Researcher: How does a binder grip a helical surface where exposed leucines lie among polar and charged side chains? That is the problem at this site on the gliding motility regulatory protein of Aquisphaera giovannonii.

The target sequence is: MRRALEEEPMMPVQIRPGQAEVHPPLRILLADDNKLLRASIRALLRGLGHSVEAVSNGREAVESAAREEFDVVLLDVQMPEMGGLEAARALRRQAGGHRPRIVGLSAEGVEHGAYSVAGMDAFLVKPIRLADLIGITARRISPP

The starting minibinder, 63 residues long, is: PPSPSDQTVEIPADPNDPNSIYVRVTGNGRIVPRRPRTSDPRIHRIFDDTVREVERAWREMQQ

The predicted pose of the binder on its target:
Amino acid sequence: MRRALEEEPMMPVQIRPGQAEVHPPLRILLADDNKLLRASIRALLRGLGHSVEAVSNGREAVESAAREEFDVVLLDVQMPEMGGLEAARALRRQAGGHRPRIVGLSAEGVEHGAYSVAGMDAFLVKPIRLADLIGITARRISPP
Amino acid sequence: PPSPSDQTVEIPADPNDPNSIYVRVTGNGRIVPRRPRTSDPRIHRIFDDTVREVERAWREMQQ
Repeated sequence: MRRALEEEPMMPVQIRPGQAEVHPPLRILLADDNKLLRASIRALLRGLGHSVEAVSNGREAVESAAREEFDVVLLDVQMPEMGGLEAARALRRQAGGHRPRIVGLSAEGVEHGAYSVAGMDAFLVKPIRLADLIGITARRISPP
Repeated sequence: PPSPSDQTVEIPADPNDPNSIYVRVTGNGRIVPRRPRTSDPRIHRIFDDTVREVERAWREMQQ
């Protein structure tokens, strides 16, 4: 399969006047076992106008995505029982024609070679910043 | 003594970045908010809400 203009290095999306502030409401699934981080990311995303379902592990994320379609899934890579890589693989096996953007949340200094193979589209390095969240949600394709 | 978790949600402050939101929870549970220096009221609302949600989550963990 040939693809033109594939980009891999993740760059923060610059906010452009008049365009970058238009964030279509997205449905977002957030999985992270850290309660404080989960609360803060959810608050940031809700402040940007999005609908957020937050769960504490990969199994809950897979179960939630089986019942509901999401535009973006944020997965902490290091979670007990089912980590973010395993959850991403499971989500990709479930795809019944809908394909969310899957973004890994990574600790500083961690190797990222397995993320794409697991089915992740991008990653963010902790600590998570508002600009990072704007970047991954603003790159969501506008309605076709 | 080492913190059982240095749970940090850190949005580094930049005086010229309107998206700079800074909330840090230290290992001993202190919440260290730093209000962004922006005139954008939406960013201030996001900051206020984030601090509130982190405080709520912290209190729930103490129960």

Modeller: Every structure and binding outcome discussed here is computed rather than measured. At the start, the binder's helix runs along the target from K35 to G47, while binder V9 and V25, on the first and second strands, meet target L36. Each candidate is compared with the parent sequence, meaning the best design so far.

Researcher: Is binding gained or reduced with T50→V?

Modeller: Gained, according to the prediction. Threonine at this position in the binder's helix rests against target S40. Valine keeps that contact and also reaches target A43 and L44. The two side chains are similar in size, but valine has a methyl in place of the hydroxyl, which probably suits those nonpolar neighbours better. This candidate becomes the parent sequence.

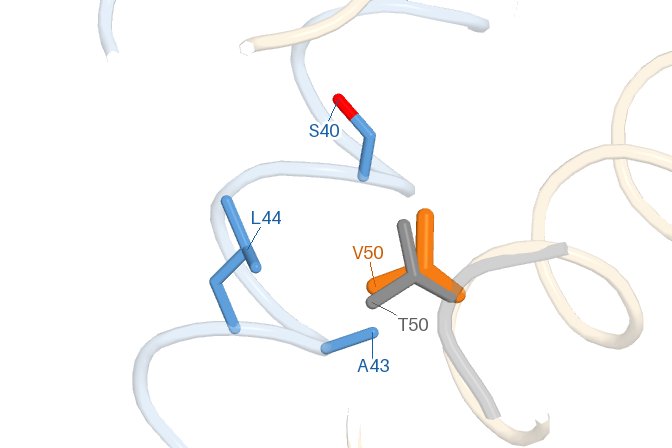
T50→V with target S40, A43 and L44, showing the old side chain in gray, the new one in orange and target residues in blue. Throughout, dashed lines are the polar contacts of just the one model drawn; the description keeps to bonds found in a majority of the models.

Researcher: How does I46→R alter the way the binder recognises the target?

Modeller: Predicted recognition worsens sharply. Binder I46, in the helix, lies against target L44 and G47, whereas the arginine variant has no reliable placement. Glycine leaves a shallow spot that a hydrocarbon side chain can cover, and burying a charge there is likely to be costly. I46 stays.

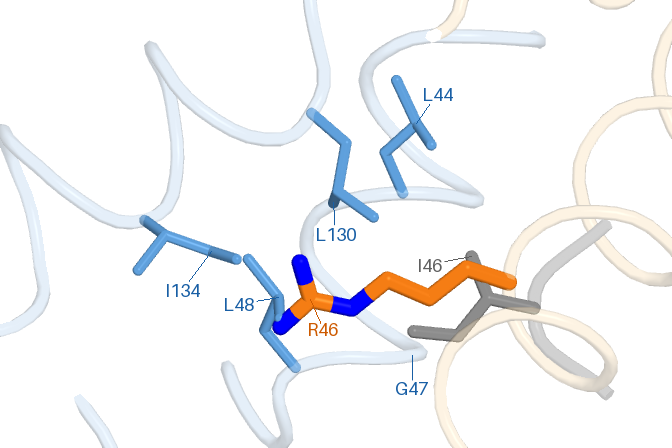
I46→R laid onto the parent's pose, near target L44, G47 and L48.

Researcher: If V50→K/E53→Y were adopted, would it be worth keeping for binding purposes?

Modeller: No, modelled binding declines steeply. In the parent's helix, V50 meets target S40, A43 and L44, and E53 leans on target A43. The candidate's position is too uncertain to assign new contacts. A charged lysine on that largely nonpolar patch is a plausible cause, but the bulky tyrosine could contribute. Neither is kept.

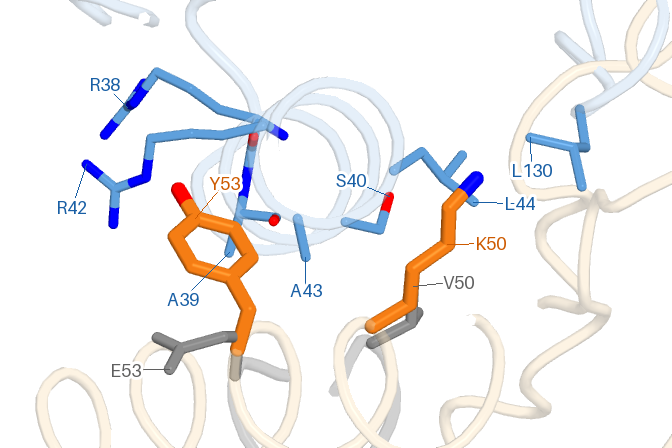
V50→K/E53→Y overlaid on the parent's pose, with target S40, R42, A43 and L44.

Researcher: Does the E10→L/I21→V variant hold on to the target more tightly?

Modeller: Seemingly not; its predicted grip loosens. Binder E10, on the first strand, grazes target P127, while leucine makes no lasting contact. In a binder loop, I21 rests on target L130, but valine meets target L44 instead. Binder V25 also loses target L36. These changes suggest that the strands sit less well, though either mutation could be responsible. The parent sequence stands.

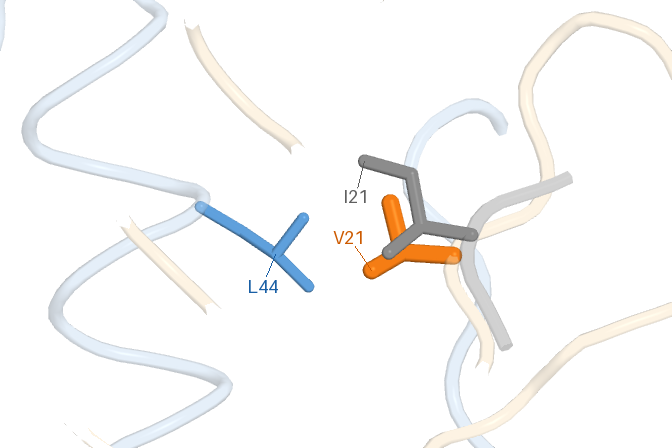
I21→V beside target L44, with the old binder laid onto the new pose.

Researcher: Assume M61→R were introduced. Is binding to the target predicted to drop?

Modeller: Yes, it is predicted to drop. Near the end of the binder's helix, methionine lies against target K35 and L36, which arginine only brushes. Binder P12 and I21 lose target R129 and L130, respectively, and binder R56 comes close to the like-charged target R42. A flexible, nonpolar side chain probably suits the leucine and the lysine's carbon stem better than another positive charge does. M61 is retained.

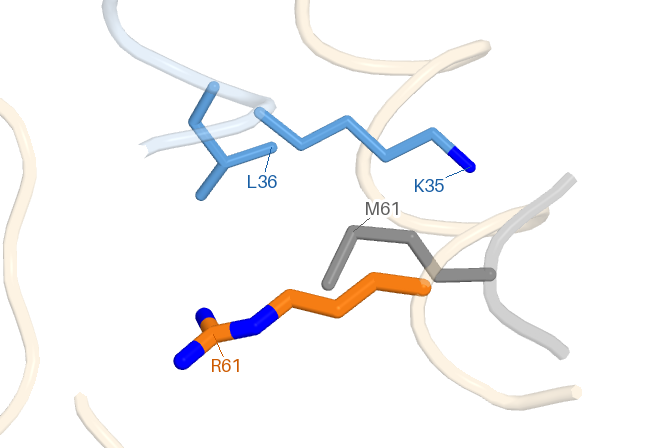
M61→R beside target K35 and L36.

Researcher: Say we engineered V9→Y/A57→L into the binder. Gain, loss, or no real change in binding?

Modeller: A large predicted loss. In the parent, strand residue V9 sits against target L36 and L37, and helix residue A57 against target K35. No dependable arrangement emerges for the candidate. Both mutations add bulk where the proteins already touch, so crowding is plausible, but it cannot be pinned on either one. Both are dropped.

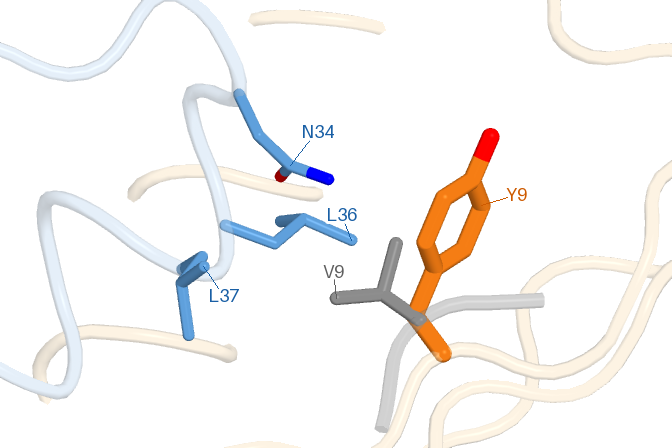
V9→Y placed on the parent's pose, with target N34, L36 and L37.

Researcher: Is binding gained or reduced with V50→Q?

Modeller: Reduced, in the model. Glutamine forms a hydrogen bond to target S40 and still lies against S40 and L44, but gives up valine's contact with target A43. Binder P12 also loses target R129. The new bond may not repay the cost of taking a polar amide out of water. Valine stays, having fared better than both threonine and glutamine.

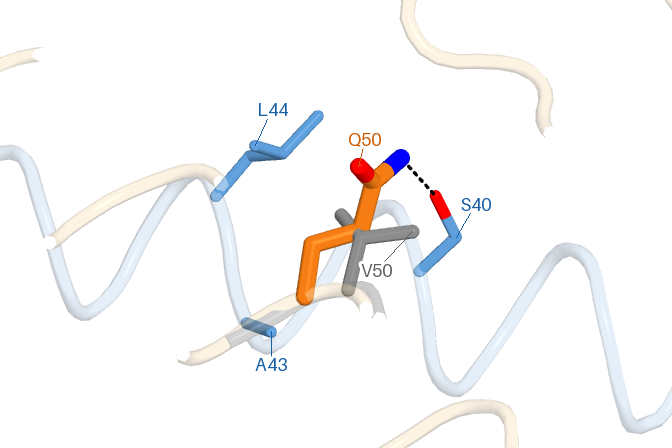
V50→Q with target S40, A43 and L44, the old binder overlaid on the new pose.

Researcher: How does D14→F/D49→V alter recognition of the target?

Modeller: Computed recognition becomes much worse. Binder D14, in a loop, forms a salt bridge with target R129, while D49 in the binder's helix just skims target A43. The candidate cannot be placed with confidence. Phenylalanine cannot replace that charge pairing, which may matter, although the valine's effect is not separated from it. Both aspartates remain.

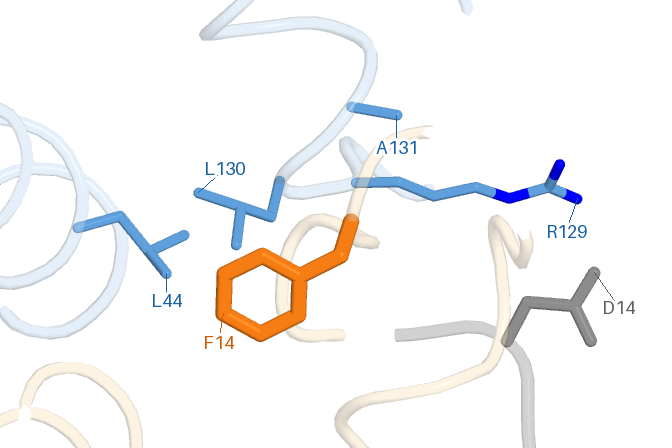
D14→F laid onto the parent's pose, near target R129, L130 and A131.

Researcher: Would R42→E/E53→A be worth keeping for binding purposes?

Modeller: Not especially; predicted binding barely changes. Both positions are in the binder's helix. Its R42 pairs with target E21 in the starting design but has no stable partner in the current parent, and glutamate only grazes target G47. At binder position 53, alanine trades contact with target A43 for A39. Neither original side chain appears essential, though opposing effects could cancel. The parent sequence is unchanged.

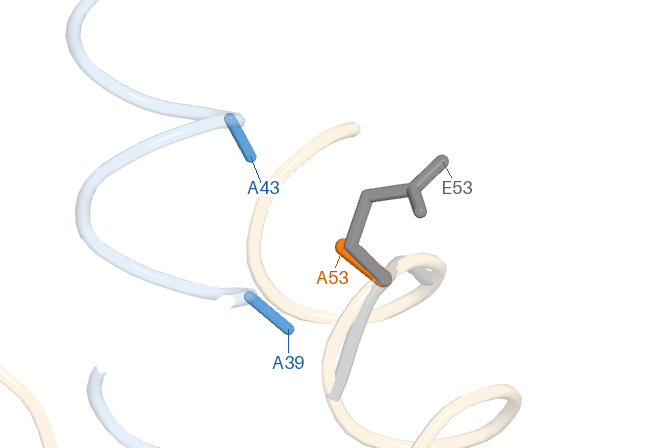
E53→A with target A39 and A43, the old binder laid onto the new pose.

Researcher: Does the R42→L variant hold on more tightly?

Modeller: Seemingly not; its modelled grip stays similar. Leucine makes glancing contact with target G47, where arginine has no lasting contact, and binder I21 loses target L130. This helix position seems too peripheral for a hydrophobic side chain to bury much surface. The mutation is not carried forward.

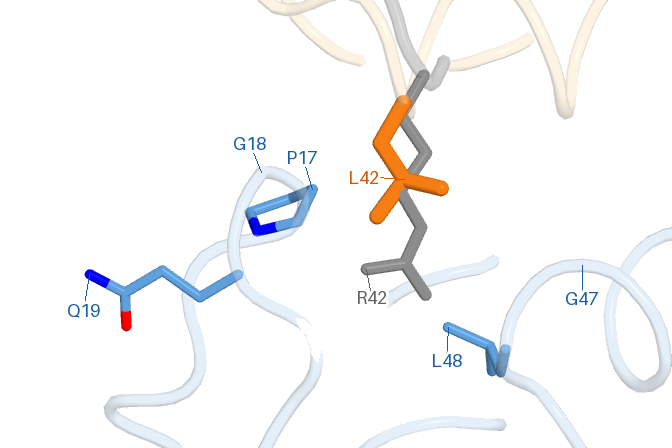
Binder R42→L with target P17, G18, Q19, G47 and L48.

Researcher: Assume I46→E/A57→I were introduced. Is binding predicted to drop?

Modeller: Yes, it is predicted to fall a long way. The parent's helix uses I46 against target L44 and G47, and A57 against target K35, but the candidate yields no trustworthy pose. A charge at binder position 46 is again a likely problem, as with arginine, though the branched isoleucine at 57 may add to it. Neither is adopted.

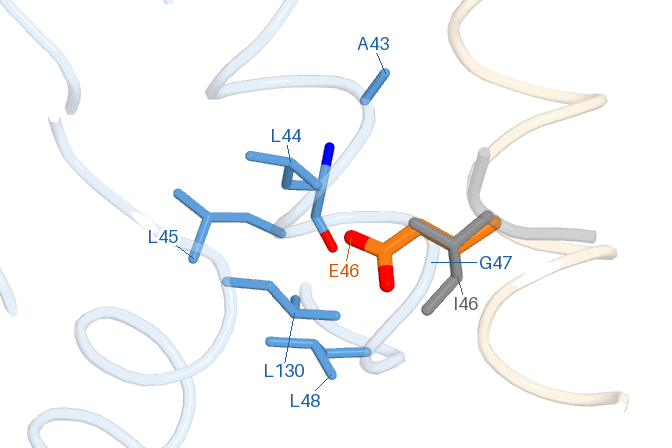
I46→E overlaid on the parent's pose, near target A43, L44, G47 and L48.

Researcher: Say we put A57→E into the binder. Gain, loss, or no real change?

Modeller: No real change is predicted. Alanine touches target K35, and glutamate extends from the helix to target L36 and A39 as well. However, the binder shifts, its E60 loses a salt bridge with target K35, and its I21 leaves target L130. The gains and losses may offset each other. A larger residue can apparently fit here, but the parent keeps alanine.

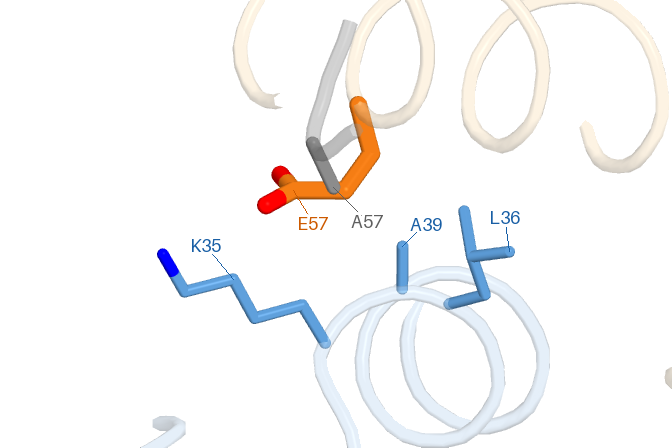
A57→E beside target K35, L36 and A39.

Researcher: Is binding gained or reduced with V9→A/E55→R?

Modeller: Gained, by the computation. Alanine on the first strand keeps valine's contacts with target L36 and L37, and neighbouring binder T8 gains a backbone hydrogen bond to target N34. Position 55, in the binder's helix, has no persistent target contact before or after. A smaller side chain might let the strand settle closer, or the charge reversal might act indirectly. Both mutations enter the parent sequence.

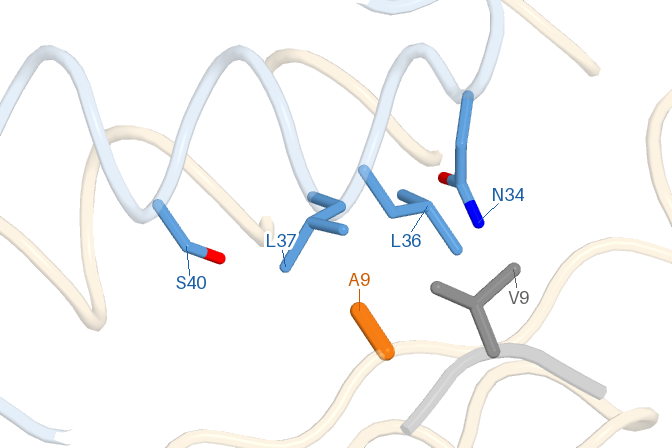
V9→A with target N34, L36, L37 and S40.

Researcher: How does A9→V/P33→T alter the way the binder recognises the target?

Modeller: Predicted recognition improves. The restored valine meets target L36 and L37, as alanine does. Binder position 33, on the third strand, makes no sustained contact as proline or threonine, and binder P12 loses target I128. The contacts do not explain the gain, but alanine at position 9 is evidently not required. This candidate becomes the parent sequence.

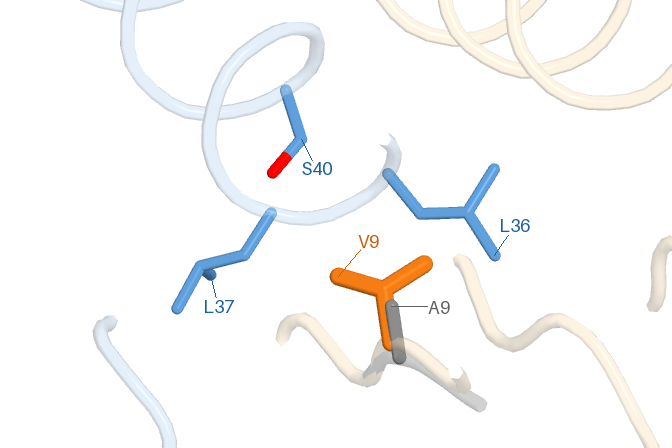
A9→V with target L36, L37 and S40, the old binder placed on the new pose.

Researcher: If R37→D/I46→V were adopted, would it be worth keeping?

Modeller: No, expected binding declines heavily. Binder position 37, in a loop, has no regular target contact with either side chain, and valine in the helix still meets target L44 and G47, as isoleucine does. The contacts leave the loss unexplained. Valine may cover the patch less fully, or the charge reversal may disturb the binder. Neither is kept.

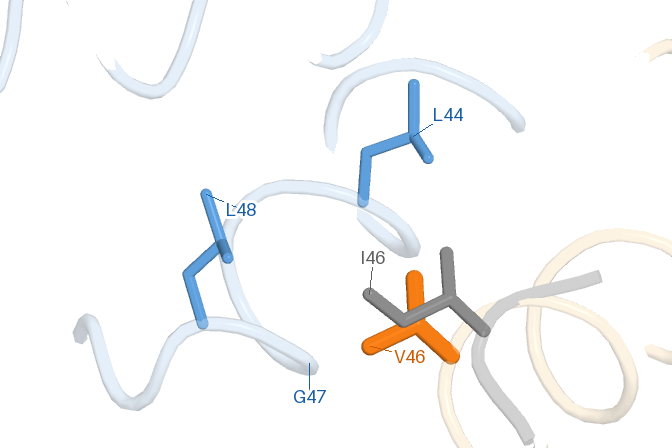
I46→V beside target L44, G47 and L48.

Researcher: Does the Q7→N/W58→F variant hold on to the target more tightly?

Modeller: Seemingly not; its predicted grip is about the same. Binder Q7, in a loop, rests on target N34, while the shorter asparagine only skims target L36. In the helix, phenylalanine keeps tryptophan's contact with target L36, suggesting that a smaller aromatic ring can serve. The parent sequence stands.

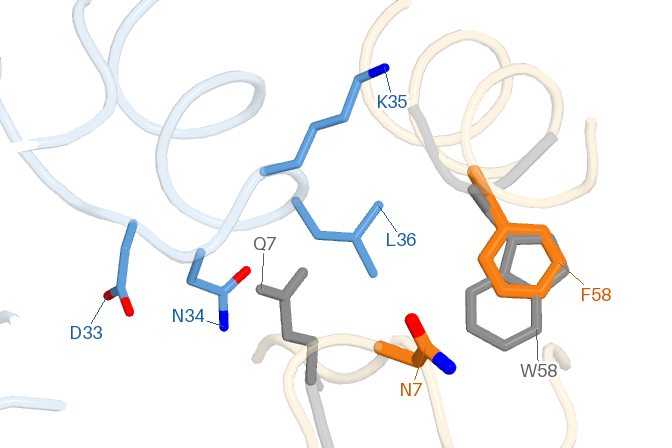
Q7→N/W58→F with target D33, N34, K35 and L36.

Researcher: Which design comes out best overall?

Modeller: The one carrying P33→T/T50→V/E55→R relative to the start. Its predicted binding is far better than the starting design's, and its interface is modelled with confidence.

Its sequence is: PPSPSDQTVEIPADPNDPNSIYVRVTGNGRIVTRRPRTSDPRIHRIFDDVVREVRRAWREMQQ

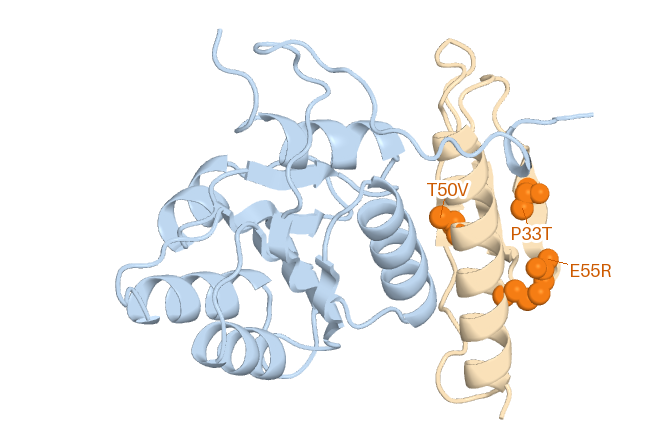
The whole final complex, with the target in pale blue, the binder in pale orange and side chains that differ from the start as orange spheres.

Researcher: So what does this target want from a binder?

Modeller: The predictions favor a nonpolar helix face, most clearly isoleucine at binder position 46 over target L44 and G47, valine at 50 against target S40, A43 and L44, and methionine at 61 beside target K35 and L36. Binder V54 also covers target S40, and acidic E60 pairs with target K35. Binder V9, V25 and an aromatic ring at 58 gather around target L36. Binder I11 meets target S40 and L44, while binder P12 and I21 reach the target stretch from P127 to L130. Several of these roles rest on modelled contacts alone.

Binder positions 42, 53 and 57 appear to tolerate some change, and T33 and R55 together accompany a predicted gain without steadily touching the target. The predictions argue against arginine at binder 46 or 61 and polar side chains at 50, even one that adds a hydrogen bond. More tentatively, because the evidence comes from paired mutations, they discourage shortening binder I46, placing a bulky ring at 9, or removing the acid at 14.